Researcher: The surface this antibody Fv covers is a patch of loops and neighbouring helices on the Cdc25 phosphatase Ibp1 from Dimargaritaceae.

The target sequence is: MTSSAYITEYIDHDELARLVRDPSNVPGKDYLVIDVRTDDYAGGHIPHGLNVPAHQFRDFVPYILTNYATVPLFVVHCALSQVRGPKSARILREILADRAPTGPDAVKPQVKVLRGGITQWVQEYRNDAQLIAEFDHELWDGERDY

The starting design is: VH: QVQLQESGPGLVKPSETLSLTCTVSGFIGSGLLYHWVRQAPGKGLEWLGVITDDGDTNYNTPFTSRLTISVDTSKNQFSLKLSSVTAADTAVYYCARTYIRANAHWGQGTLVTVSS VL: EIVLTQSPDFQSVTPKEKVTITCRASQSLFNSAHWYQQKPDQSPKLLIKHATQLMSGIPSRFSGSGSGTDFTLTINSLEAEDAATYYCQQLLQAPVTFGQGTKLEIK

Modeller: Every structure and outcome here is a computed prediction, with no experiment behind it. Numbering runs sequentially along each chain, without an antibody scheme. Binder residues are marked VH or VL, and all others are the target's.

Researcher: The first candidate has glycine in place of VH Arg97, a CDR-H3 residue that forms a salt bridge with Asp145. Would that hurt the binder's grip?

Modeller: No, predicted binding holds steady, and the starting design stays. Glycine makes no lasting contact, while the backbone of VH Ile100 gains a hydrogen bond to Thr119. Either the salt bridge contributes little or the new bond may offset its loss.

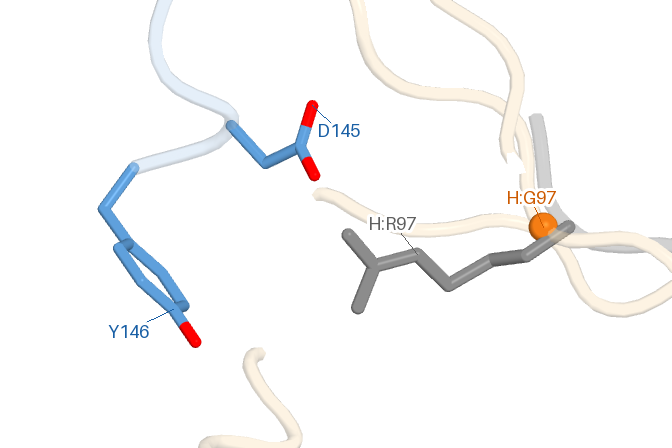
Glycine in place of VH Arg97, near Asp145 and Tyr146, with the old side chain gray, the new residue orange and the target's residues blue. These views use one predicted model apiece and draw its polar contacts as dashes; some don't hold up in repeat predictions, and the text doesn't count them.

Researcher: Take phenylalanine in place of VH Ser30, which grazes Thr38 and Asp39 from CDR-H1. Better, worse or a tie?

Modeller: Worse, by prediction, so serine stays. The candidate cannot be placed reliably on the target, which leaves no contacts to explain the result. A rigid ring may fit poorly beside this loop.

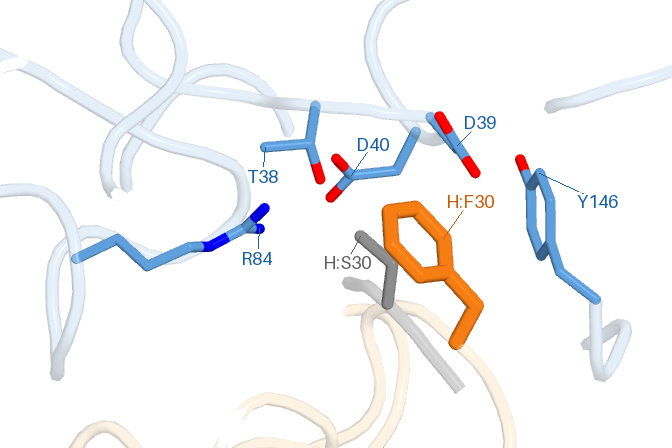
Phenylalanine in place of VH Ser30, with Thr38, Asp39 and Asp40.

Researcher: In CDR-L3, VL Ala94 only brushes Tyr10 and Gln82. Does proline in its place make the binder stickier?

Modeller: Yes, it is modelled as stickier, and this becomes the best design so far. Proline rests against Gln82, and VH Arg101 gains a hydrogen bond to Gln120. VL Leu92 leaves Gly116, its backbone bonding to Gln82 instead. The proline ring probably adds contact while stiffening the loop.

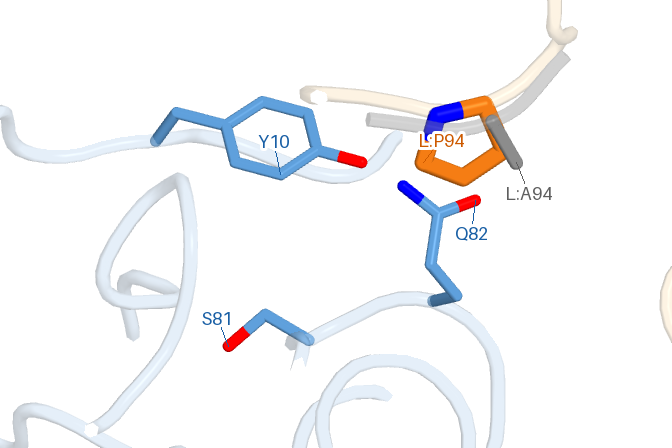
Proline in place of VL Ala94, with Tyr10, Ser81 and Gln82.

Researcher: Besides that backbone bond to Gln82, VL Leu92 lies against Arg115. Does serine in its place improve affinity?

Modeller: No, predicted affinity drops sharply, and leucine stays. The backbone bond survives, but both this position and VL Gln93 lose their packing against Arg115. Hydrogen bonds from VL Asn31 to Gln123 and VL Ser32 to Gln120 also go, though VL Phe30 gains contact with Asp14. Leucine's bulk seems to help seat the neighbouring VL residues.

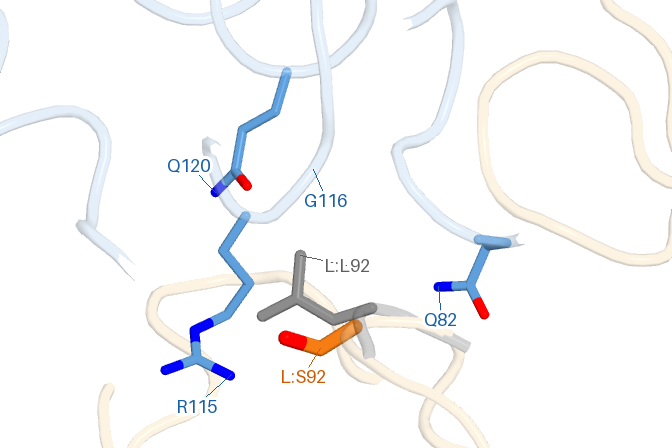
Serine in place of VL Leu92, with Gln82, Arg115, Gly116 and Gln120.

Researcher: VL Phe30, in CDR-L1, sits against Asp12, His13 and Gln120. With asparagine in its place, is the target held more firmly than by the best design so far?

Modeller: No, far less firmly in the prediction, so phenylalanine stays. No dependable bound arrangement emerges. A small polar amide probably cannot replace the broad face that the ring lays across those residues.

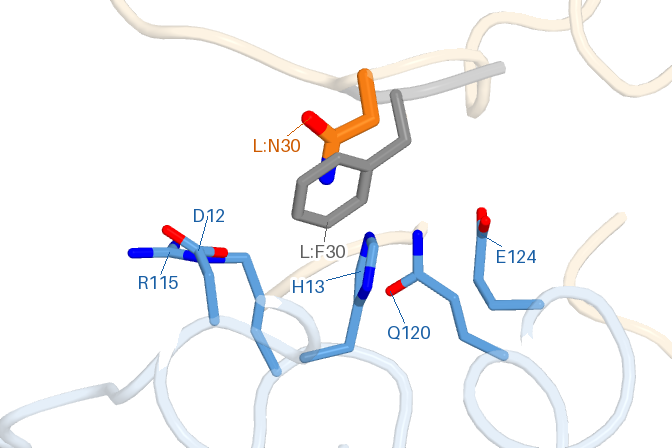
Asparagine in place of VL Phe30, with Asp12, His13 and Gln120.

Researcher: The next candidate has glutamine in place of VL Ser28, whose backbone hydrogen-bonds to Arg115, and arginine in place of VL Pro94, which contacts Gln82. Would it be preferred for engaging the target?

Modeller: No, the best design so far is expected to bind much better, and neither mutation is kept. Where this candidate sits is uncertain. A long, charged side chain replacing the proline could disturb the fit at Gln82, but the two mutations' effects cannot be separated.

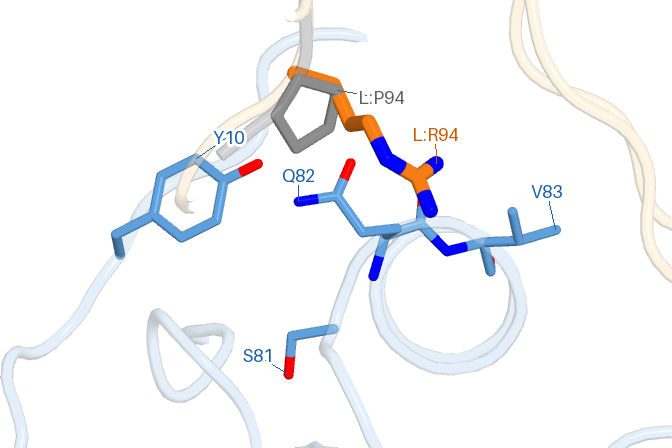
Arginine in place of VL Pro94, laid onto the earlier design's pose, with Tyr10, Ser81, Gln82 and Val83.

Researcher: VL Leu91, in CDR-L3, meets Gln82 through both packing and a backbone hydrogen bond. Would tyrosine in its place hurt the grip?

Modeller: Yes, it is predicted to weaken binding, so leucine stays. Tyrosine keeps only the backbone bond, and the binder shifts. VH Arg101 leaves Leu80, Thr119 and Gln120 for Trp140, while VH Ile100 reaches Ala79 and VH His105 bonds to Asp145. The larger ring may force a less favorable seating that these new contacts do not repay.

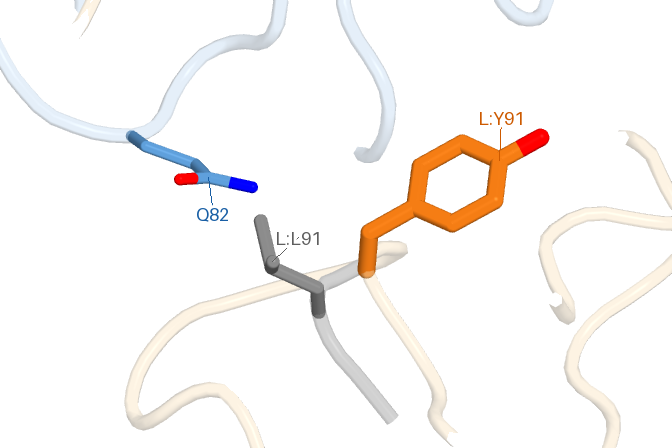
Tyrosine in place of VL Leu91, with Gln82.

Researcher: Consider valine in place of VH Leu33, a CDR-H1 residue nestled against Leu80 and Gln82. Is that better, worse or a tie?

Modeller: Far worse, as computed, and leucine is retained. Valine only skims Leu80, Gln82 and Val83. Packing of VH Arg101 with Leu80 and VL Leu91 with Gln82 is also lost, despite gains at Trp140 and Gln120. Both side chains are hydrophobic, so leucine's longer reach is probably what matters.

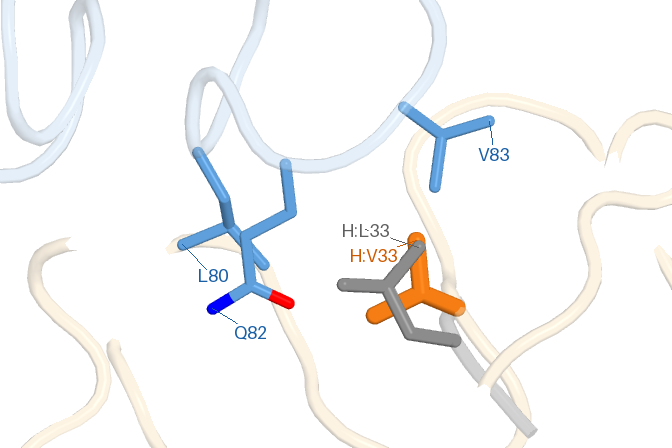
Valine in place of VH Leu33, with Leu80, Gln82 and Val83.

Researcher: VH Thr52, in CDR-H2, leans on Val83. Does tryptophan in its place make the binder stickier?

Modeller: No, it is predicted to be much less sticky, so threonine stays. The modelled complex is too uncertain to read contacts from. Threonine already reaches Val83, so there may be no room for an indole ring.

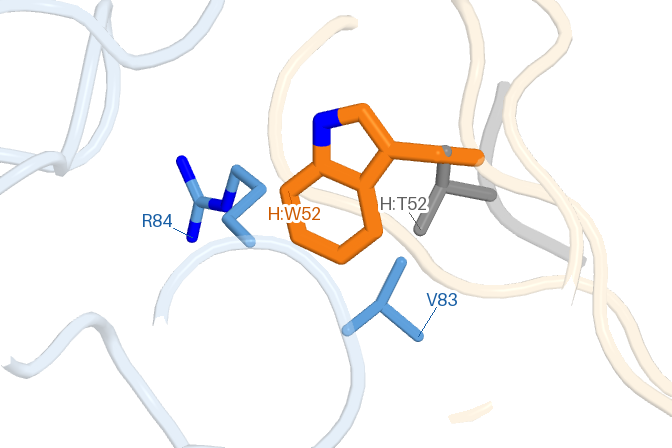
Tryptophan in place of VH Thr52, with Val83 and Arg84.

Researcher: Now take leucine in place of VH Ser30 together with aspartate in place of VH Tyr99. In the best design so far, the serine hydrogen-bonds to Asp39 and the tyrosine lies against Asp145. Does affinity improve?

Modeller: Yes, predicted affinity improves, and both mutations carry forward. Leucine presses against Asp39, while aspartate just grazes Leu80. The backbone of VH Val2 bonds to Asp145, and VH Ile100 gains Ala79 and Ile118, though VH Arg101 loses Leu80, Thr119 and Gln120. Leucine may adapt where the stiffer phenylalanine could not, or removing tyrosine may let CDR-H3 settle differently. Neither mutation can take the credit alone.

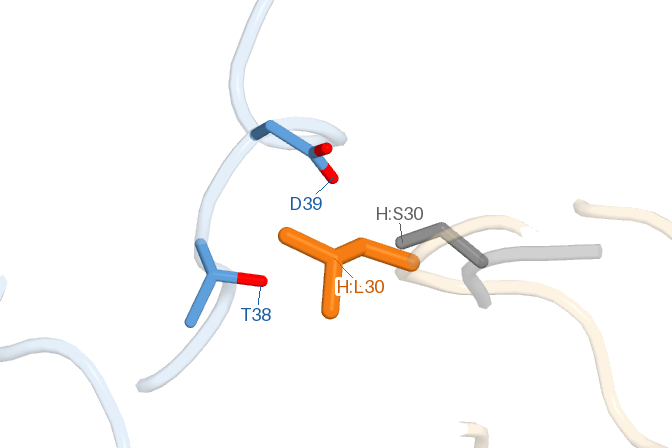
Leucine in place of VH Ser30, with Thr38 and Asp39.

Researcher: VH Asp56, in CDR-H2, lies against Lys87 and forms a salt bridge with it. Does arginine in its place leave the target more firmly bound?

Modeller: No, the predicted hold is far weaker, and aspartate stays. No trustworthy placement emerges. The likely cause is charge reversal, which would remove the salt bridge and put a positive group beside Lys87.

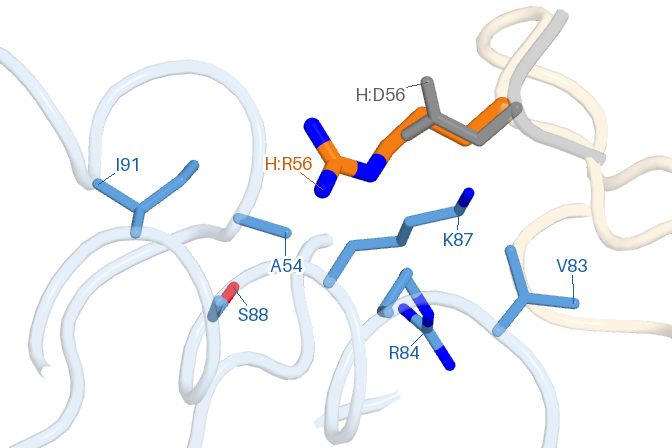
Arginine in place of VH Asp56, with Val83, Arg84 and Lys87.

Researcher: Would threonine in place of VH Asp56, that same partner of Lys87, be preferred over the best design so far?

Modeller: No, the aspartate version is expected to bind better and is kept, though the gap is smaller than with arginine. Threonine touches Val83 and Lys87 and hydrogen-bonds to the lysine. Together, these candidates suggest that a neutral hydrogen bond does not fully replace a negative charge here.

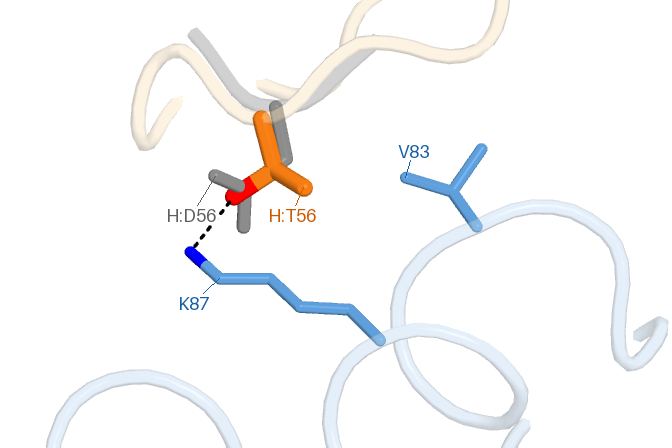
Threonine in place of VH Asp56, with Val83 and Lys87.

Researcher: Another candidate has glycine in place of VH Asp99, which brushes Leu80, and tyrosine in place of VL Asn31, which hydrogen-bonds to Gln120. Would that hurt the grip?

Modeller: No, modelled binding is about the same, and neither mutation is carried forward. Glycine lightly touches Leu80 and Tyr146, and tyrosine only skims Glu124. Elsewhere, VH Ile100 trades Ala79 and Ile118 for Leu139, VH Leu30 gains Tyr146, VH Val2 loses its bond to Asp145, and VH Asp53 nears the like-charged Asp39. Neither replaced side chain looks essential, although opposing effects could be cancelling.

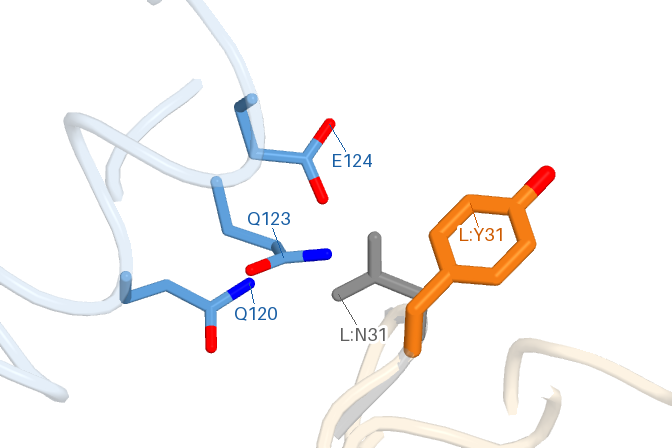
Tyrosine in place of VL Asn31, with Gln120, Gln123 and Glu124.

Researcher: VH Ile100, in CDR-H3, contacts Ala79, Ile118 and Trp140, and its backbone bonds to Thr119. With phenylalanine in its place, is the candidate better, worse or tied?

Modeller: Better, by prediction, and the mutation is kept. Phenylalanine preserves the backbone bond and settles against Leu139, Trp140 and Tyr146. Its ring probably suits this hydrophobic, largely aromatic cluster near the target's C-terminus.

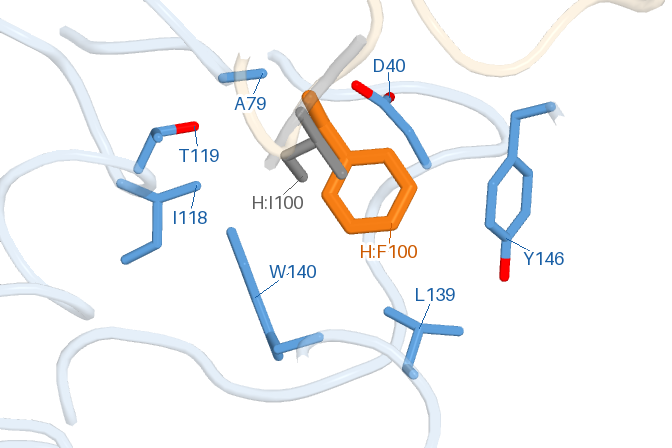
Phenylalanine in place of VH Ile100, with Ala79, Ile118, Thr119, Leu139, Trp140 and Tyr146.

Researcher: Which design ranks highest overall?

Modeller: That last candidate, which is predicted to bind far better than the start. It combines proline in place of VL Ala94, leucine in place of VH Ser30, aspartate in place of VH Tyr99 and phenylalanine in place of VH Ile100.

Its sequence is: VH: QVQLQESGPGLVKPSETLSLTCTVSGFIGLGLLYHWVRQAPGKGLEWLGVITDDGDTNYNTPFTSRLTISVDTSKNQFSLKLSSVTAADTAVYYCARTDFRANAHWGQGTLVTVSS VL: EIVLTQSPDFQSVTPKEKVTITCRASQSLFNSAHWYQQKPDQSPKLLIKHATQLMSGIPSRFSGSGSGTDFTLTINSLEAEDAATYYCQQLLQPPVTFGQGTKLEIK

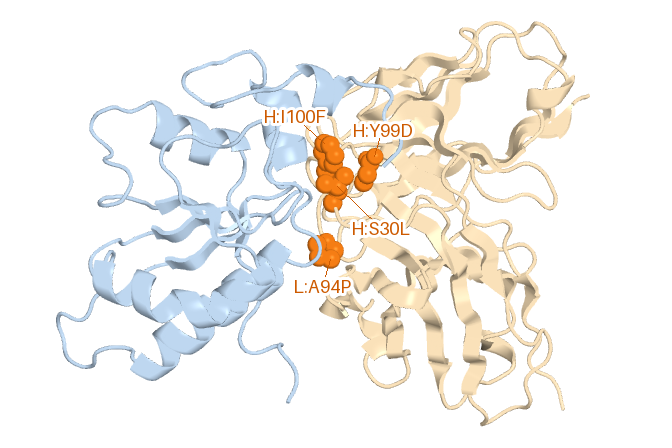
The whole final complex, with the target pale blue, the binder pale orange and the side chains that differ from the start as orange spheres.

Researcher: What does this target want from a binder?

Modeller: The predictions favor a closely sized fit around Leu80, Gln82 and Val83, with leucines at VH 33 and VL 91, a compact threonine at VH 52 and proline at VL 94. Beside that loop, they favor a negative charge at VH 56, facing Lys87.

They also favor aromatic rings at VL 30, across Asp12, His13 and Gln120, and at VH 100, against Leu139, Trp140 and Tyr146, along with leucine at VL 92 beside Arg115. Leucine at VH 30 and aspartate at VH 99 are supported only as a pair, while VH 97 and perhaps VL 31 look tolerant.

The changes to avoid, on these predictions, are large rings at VH 30, VH 52 or VL 91, smaller side chains at VH 33, VL 30 or VL 92, and removing or, above all, reversing the charge at VH 56.